Interviewer: The target is a SnoaL-like domain-containing protein from Pseudomonadota: MPDTETSTAAEPDYDRLLRANLDRVFNERDAGKRAAALDELFVDEPVMYEPNDVVRGRAAIADVAGKLLEQFGPTFRFSPAGVAVGHHGLGTLRWEAGPDGGPVAVTGTDVAEMVGGRIARLWVLLNPPST

The starting binder is a nanobody: QLQLVESGGGLVQAGGSLRLSCTASGSTLMAGWFRQGPGKEREFVAVINILWGVIFYVDSVKGRFTISRDNAKNTLYLQMNSLKSEDTAVYYCAAISSDETFKIYWGKGTRVTVSS

Structure prediction before any mutation:
């Protein structure tokens, strides 16, 4: 079977891909390693939808990830909150973020559209604070 | 340590308006307003996530209250319009500092009393 002629082949491993995005892109402080991870995990022209912004392209997504880590400080990390689930090219992963070994500062959900086993669109959804 | 100083509380008639202010002594990542009514637990009112610019409101205040921030002054505002007696509470400013601890800091609170 040609690897490029149909998108109906086996489902991607949503948990592996979405966890890799957290760990190798949004937790990665080395810009070169982050760029390499984006080249592996994302399509050529990905789009990331943040609550108040639309980030287009691998380089722009890498820049946003780097700036978030710089702003939050050296111990800030995103962590999966459970396993990712998905089907038909749409996957979701709940996450938590805060200082490593410290309190949870923010929680959210990554929702991703996968094309050819790579992330094409990524929605970053933030949860309201707990009551 | 992050210091938070609220102002703007007081007595107001139902249907009236008040504007609360909270000045922070340093940069914050999230900031918001919580309230505690008589005999009730503290509840979330409005929060701004400064990193993503996302604002959340509790359902009971949507359309009546507006949270905003002046980044240059490190000041958080809560504009409260169309006030109701159930809005009577001590209002607390809360914030998460931008330092590595991510501690939640609370102001002393400012009392809002809505009379009929």
């Amino acid at each position: 079977m040609p690897d490029t002629e149909t998108s109906t082949a086996a489902e991607p491993d949503y948990d592996r891909l979405l966890r890799a995005n957290l760990d190798r892109v949004f937790n990665e402080r080395d810009a070169g390693k982050r760029a390499a991870a984006l080249d592996e995990l994302f399509v050529d022209e990905p789009v990331m939808y943040e609550p108040n912004d639309v980030v287009r392209g691998r380089a722009a997504i890498a820049d946003v990830a780097g700036k978030l880590l710089e702003q939050f400080g050296p111990t800030f990390r995103f962590s999966p909150a459970g396993v990712a689930v998905g089907h038909h090219g749409l996957g979701t992963l709940r996450w938590e973020a805060g200082p490593d070994g410290g309190p949870v500062a923010v929680t959210g959900t990554d929702v991703a559209e996968m094309v050819g086993g790579r992330i094409a669109r990524l929605w970053v959804l933030l949860n309201p604070p707990s009551t | 340590q992050l210091q938070l100083v609220e102002s703007g509380g007081g007595l107001v008639q139902a249907g009236g308006s008040l504007r609360l202010s909270c000045t922070a002594s340093g940069s914050t990542l999230m900031a918001g307003w919580f309230r505690q009514g008589p005999g009730k637990e503290r509840e979330f009112v409005a929060v701004i996530n400064i990193l993503w610019g996302v604002i959340f409101y509790v359902d009971s205040v949507k359309g009546r209250f507006t949270i905003s921030r002046d980044n240059a002054k490190n000041t958080l505002y809560l504009q409260m319009n169309s006030l109701k007696s159930e809005d009577t509470a001590v209002y607390y400013c809360a914030a998460i500092s931008s330092d590595e601890t991510f501690k939640i800091y609370w102001g002393k609170g400012t009392r809002v009393t809505v009379s009929s």

Designer: All structures and binding changes here are computed predictions rather than measurements.

Interviewer: Numbering sequentially along each chain, the first trial puts threonine in place of the binder's Trp52. Does that tighten or loosen the modelled complex?

Designer: The starting design has no reliable pose, so the tryptophan's contacts are unknown. The swap loosens the modelled complex, and the variant cannot be placed either.

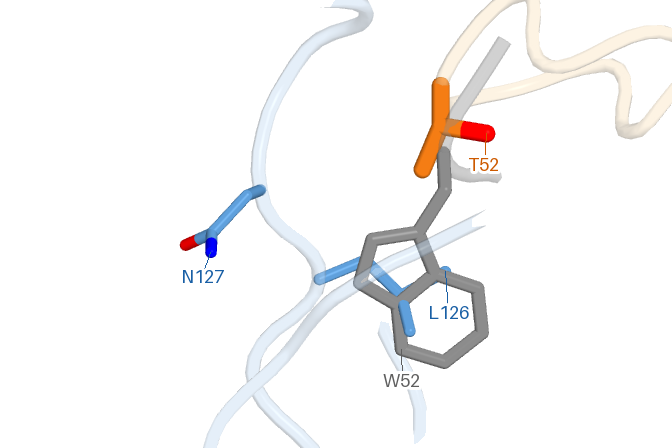
Threonine (orange) in place of Trp52 (gray), with target Leu126 and Asn127 (blue) and the old binder laid onto the new pose. Dashes in these pictures mark polar contacts in a single prediction; the discussion ignores those that don't recur across predictions.

Interviewer: Is asparagine in place of Trp52 bad news for binding?

Designer: Yes, predicted binding falls. Again, no trustworthy pose emerges to explain why.

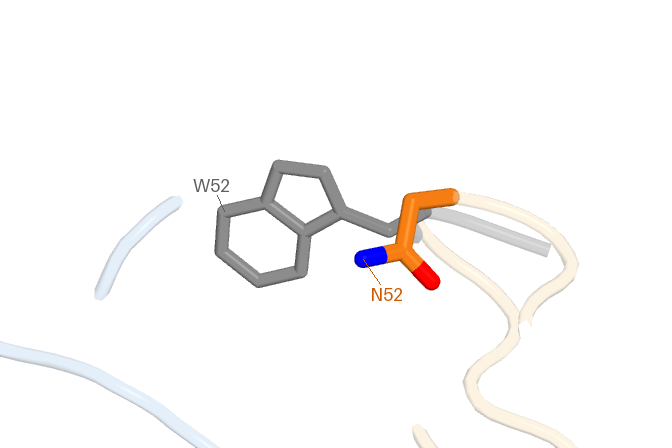
Asparagine in place of Trp52, with the old binder laid onto the new pose and no target residue near enough to draw.

Interviewer: How does leucine in place of Trp52 stack up against the start?

Designer: Behind it in predicted binding, with the pose still unsettled. Being hydrophobic is apparently not enough here.

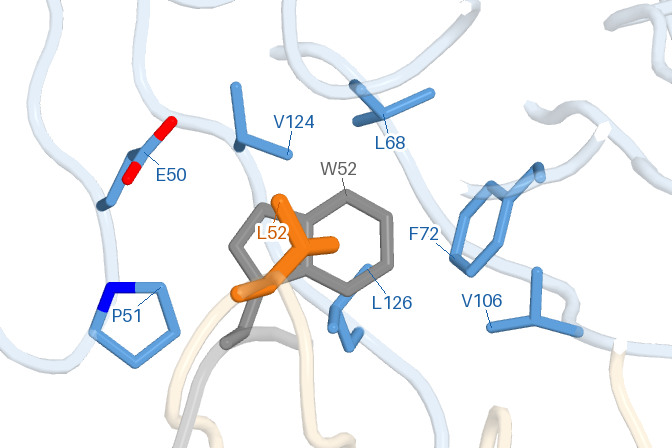
Leucine in place of Trp52, with target residues including Leu68, Phe72, Val106 and Leu126.

Interviewer: Do methionine in place of Trp52 and aspartate in place of Glu100 together tighten or loosen the complex?

Designer: They loosen the modelled complex. There is no dependable pose, and their effects cannot be separated. The start remains the working design.

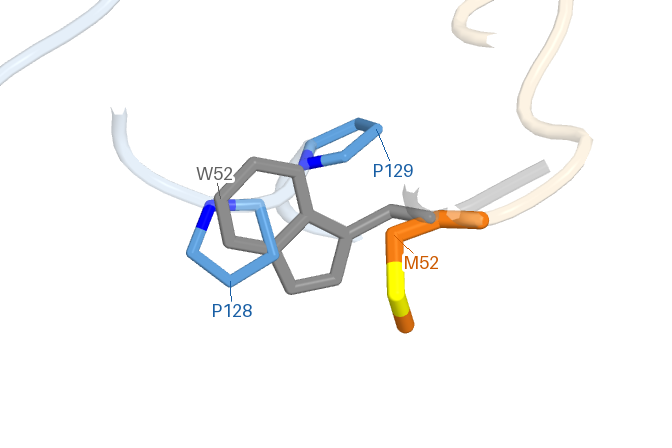
Methionine in place of Trp52, with target Pro128 and Pro129 and the old binder laid onto the new pose.

Interviewer: Is arginine in place of Gly53, whose contacts are also unknown, bad news?

Designer: No, it's good news for predicted binding, and this becomes the working design. A clear pose appears, with Arg53 making a backbone hydrogen bond to target Asn52 and a salt bridge with target Asp53. That charge pair, which glycine cannot offer, probably helps anchor the nanobody.

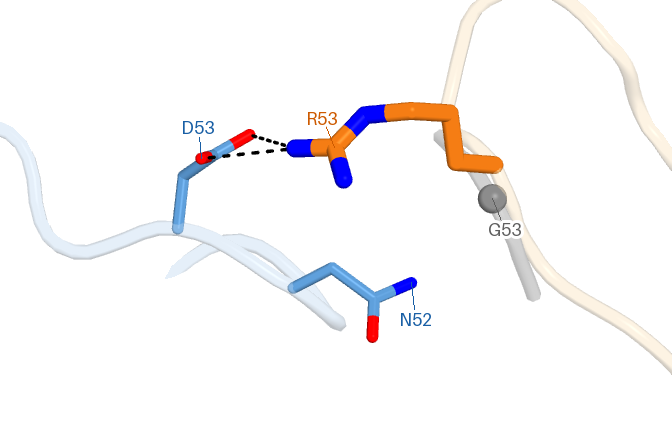
Arginine in place of Gly53, with target Asn52 and Asp53.

Interviewer: How does tyrosine in place of Arg53, the partner of those two target residues, compare with the working design?

Designer: Far behind it in predicted binding, and the pose becomes uncertain. Neutral tyrosine cannot form the salt bridge, which is the likely cost. Arg53 stays.

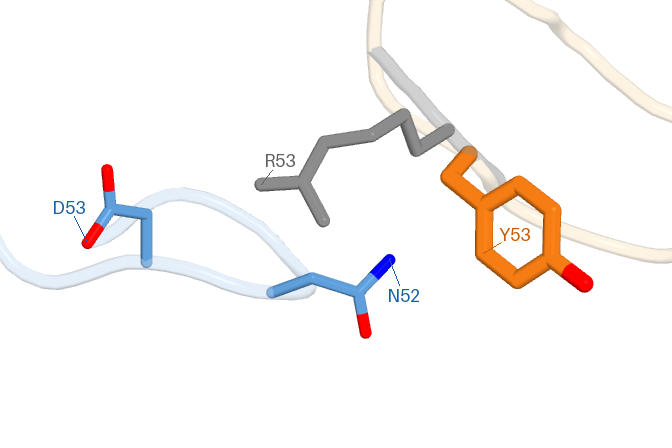
Tyrosine in place of Arg53, with target Asn52 and Asp53.

Interviewer: With Arg53 present, does serine in place of Trp52 tighten or loosen the complex?

Designer: The tryptophan now nestles against target Glu50, Leu68, Phe72, Phe78, Val106 and Leu126, with a backbone hydrogen bond to target Asn52. Serine greatly loosens the modelled complex, leaving no settled pose. A small polar side chain presumably leaves this largely hydrophobic patch unfilled.

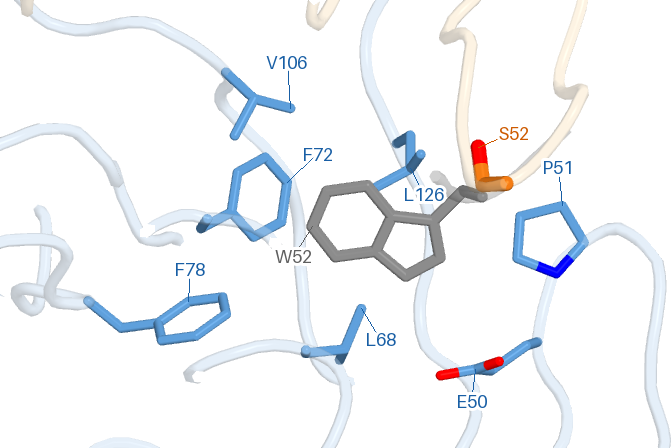
Serine in place of Trp52, laid onto the earlier pose, with target residues including Leu68, Phe72 and Leu126.

Interviewer: Is isoleucine in place of Trp52, against that same patch, bad news?

Designer: Yes, very bad for predicted binding, and the binder has no reliable placement. Isoleucine is hydrophobic, but probably cannot span the surface that the broad indole ring covers.

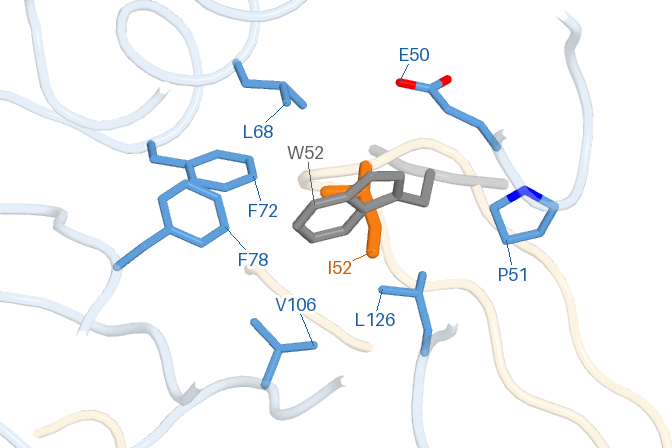
Isoleucine in place of Trp52, with target residues including Leu68, Phe72, Phe78 and Val106.

Interviewer: How does isoleucine in place of Phe56 stack up?

Designer: Phe56 lies along target Leu126, Asn127, Pro128 and Pro129. The variant falls far behind in predicted binding and loses its defined pose. Flat aromatic rings sit well against prolines, and a branched side chain may fit them poorly.

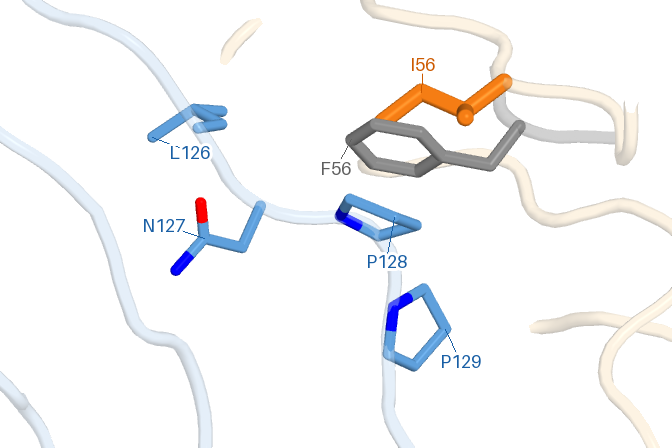
Isoleucine in place of Phe56, with target Leu126 through Pro129.

Interviewer: Does tyrosine in place of Val47 tighten or loosen the complex?

Designer: Val47 touches target Pro129, and the swap leaves predicted binding about unchanged. Tyrosine touches the same proline, while binder Met30 gains contact with target Phe72 and Ala105, to no evident benefit. The working design keeps valine.

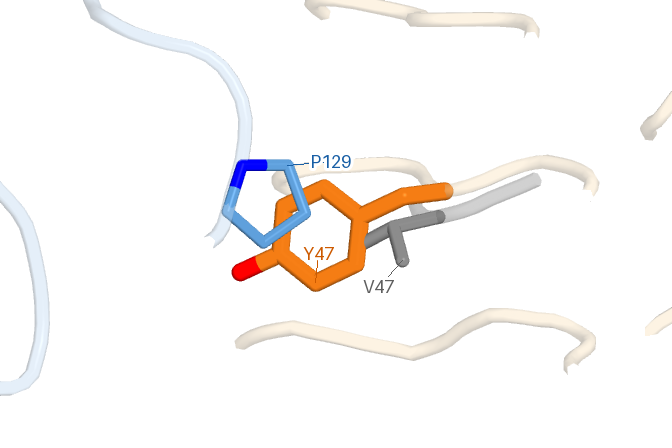
Tyrosine in place of Val47, with target Pro129.

Interviewer: Is tyrosine in place of Ile96 bad news?

Designer: Ile96 makes no consistent contact with the target. The swap is good news for predicted binding and joins the working design. Tyr96 hydrogen-bonds to the backbone of target Phe72 and rests against Phe72, Pro99 and Ala105. Its reach and hydroxyl probably engage a surface that isoleucine misses.

Other contacts shift too. Binder Met30 meets target Ala105, and binder Phe102 trades target Phe76 for Gly73 and Pro74. Binder Trp52 and Glu100 lose touch with target Phe78 and Pro74, respectively.

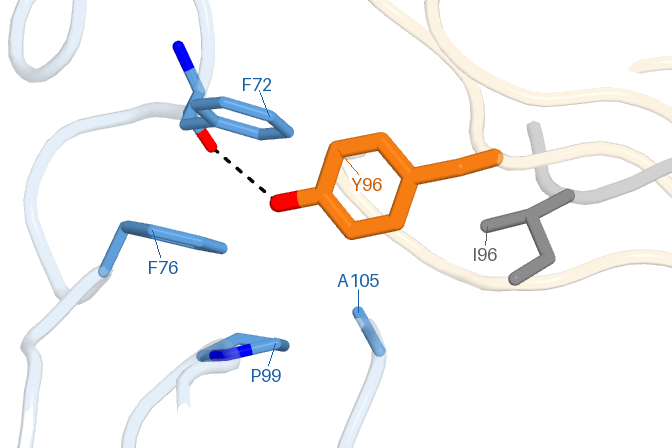
Tyrosine in place of Ile96, with target Phe72, Phe76, Pro99 and Ala105.

Interviewer: Given that hydrogen bond and packing, how does histidine in place of Tyr96 measure up?

Designer: Far behind in predicted binding. His96 finds no lasting target contact, and several of the neighbouring shifts reverse. Although aromatic and able to hydrogen-bond, histidine is probably too short to do tyrosine's job.

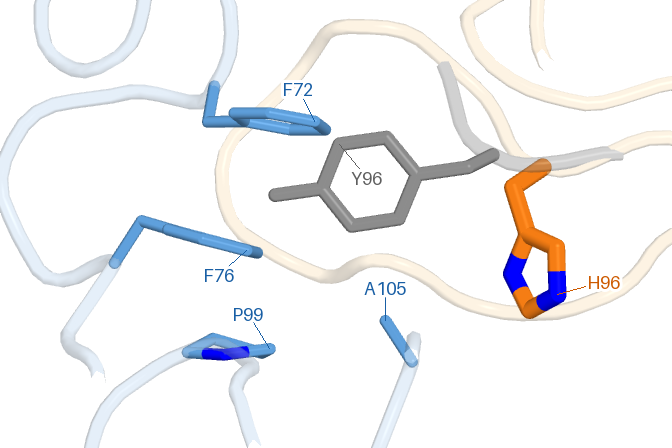
Histidine in place of Tyr96, with target Phe72, Phe76, Pro99 and Ala105.

Interviewer: Do methionine in place of Phe56 and tyrosine in place of Phe102 tighten or loosen the complex?

Designer: Phe56 covers target Leu126 through Pro129, and Phe102 touches target Phe72, Gly73 and Pro74. Together the swaps sharply loosen the modelled complex, and no clear pose survives. The lost ring, the added hydroxyl or both could be responsible.

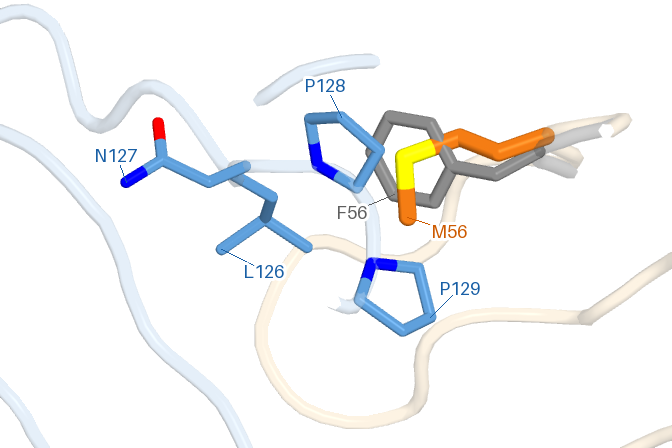
Methionine in place of Phe56, laid onto the earlier pose, with target Leu126 through Pro129.

Interviewer: Is tyrosine alone in place of Phe56, on that same target stretch, bad news?

Designer: Yes, predicted binding drops steeply and the pose is uncertain. Keeping a ring is not sufficient. Perhaps the hydroxyl is crowded, or buried without a partner.

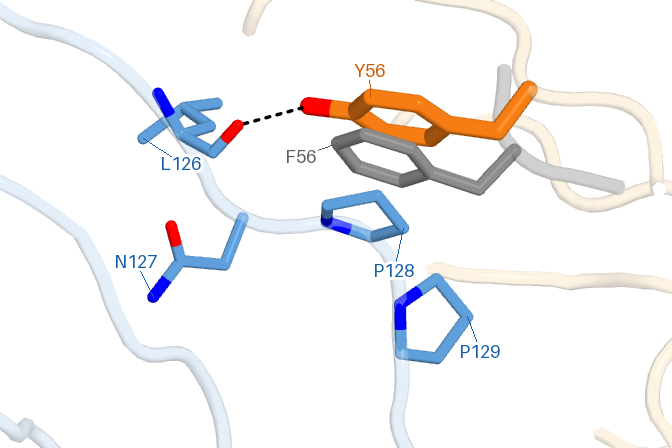
Tyrosine in place of Phe56, with target Leu126 through Pro129.

Interviewer: How does leucine in place of Tyr96, which touches target Phe72, Pro99 and Ala105, stack up?

Designer: Behind the working design in predicted binding. Leucine only grazes target Ala105. Binder Met30 loses that alanine, and binder Phe102 moves from target Gly73 and Pro74 to Phe76 and Ala105. The missing ring and hydrogen bond probably account for the drop, and Tyr96 stays.

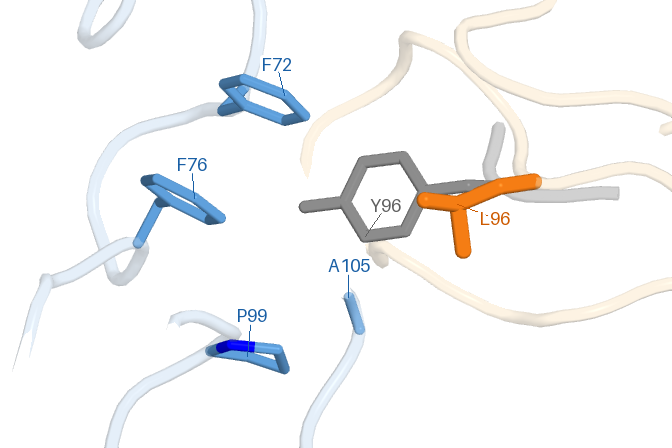
Leucine in place of Tyr96, with target Phe72, Phe76, Pro99 and Ala105.

Interviewer: Do tyrosine in place of Asn49 and valine in place of Ile104 tighten or loosen the complex?

Designer: Asn49 touches target Leu126, and Ile104 touches target Ala105. The pair tightens the modelled complex, so both swaps are kept. Tyr49 reaches target Val106 as well as Leu126, and Val104 sits against target Pro103. Binder Met30 gains target Phe72, Phe76 and Val106, while binder Trp52 gives up its hydrogen bond and packing with target Glu50. Broader hydrophobic contact may explain the gain, but neither swap can be credited alone.

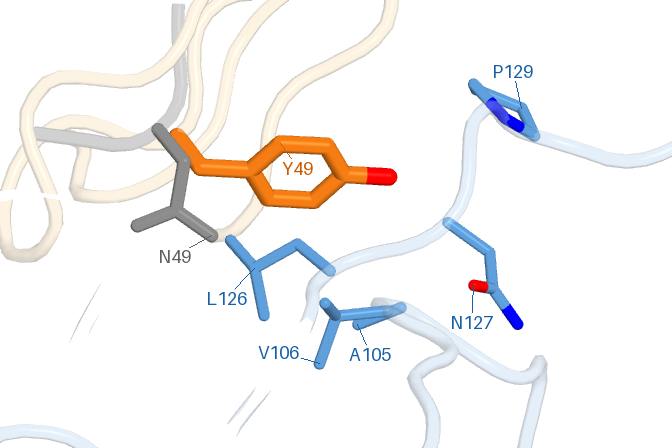
Tyrosine in place of Asn49, with target residues including Ala105, Val106 and Leu126.

Interviewer: Which variant ranks highest overall?

Designer: The one carrying Tyr49, Arg53, Tyr96 and Val104, which is far ahead of the start in predicted binding and has a confidently modelled interface: QLQLVESGGGLVQAGGSLRLSCTASGSTLMAGWFRQGPGKEREFVAVIYILWRVIFYVDSVKGRFTISRDNAKNTLYLQMNSLKSEDTAVYYCAAYSSDETFKVYWGKGTRVTVSS

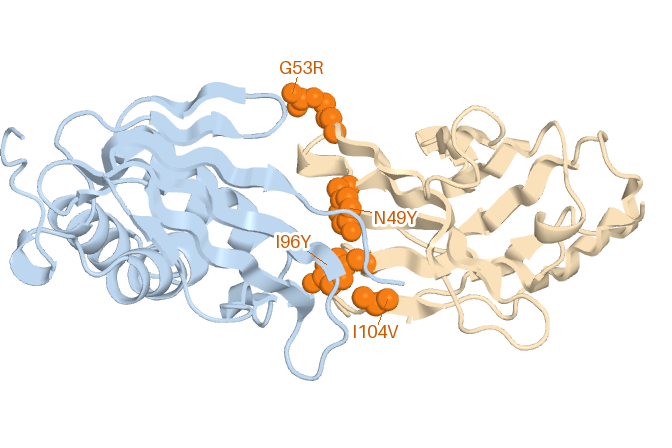
The final complex, with the target pale blue, the binder pale orange and side chains that differ from the start as orange spheres.

Interviewer: What does this target want from a binder?

Designer: The predictions favor a largely hydrophobic, aromatic face with a few polar anchors. On the binder, that means tryptophan at 52 against target Leu68, Phe72, Val106 and Leu126, and positively charged arginine at 53 beside target Asp53. They also favor phenylalanine at 56 along target Leu126 through Pro129, and tyrosine at 96 to reach the backbone of target Phe72.

Binder Tyr49 and Val104 are favored as a pair, Met30 and Phe102 add packing around target Phe72, and binder position 47 accepts valine or tyrosine. The predictions argue against shrinking the binder's Trp52 or Tyr96, removing the charge of Arg53, or giving position 56 an aliphatic side chain or even an extra hydroxyl.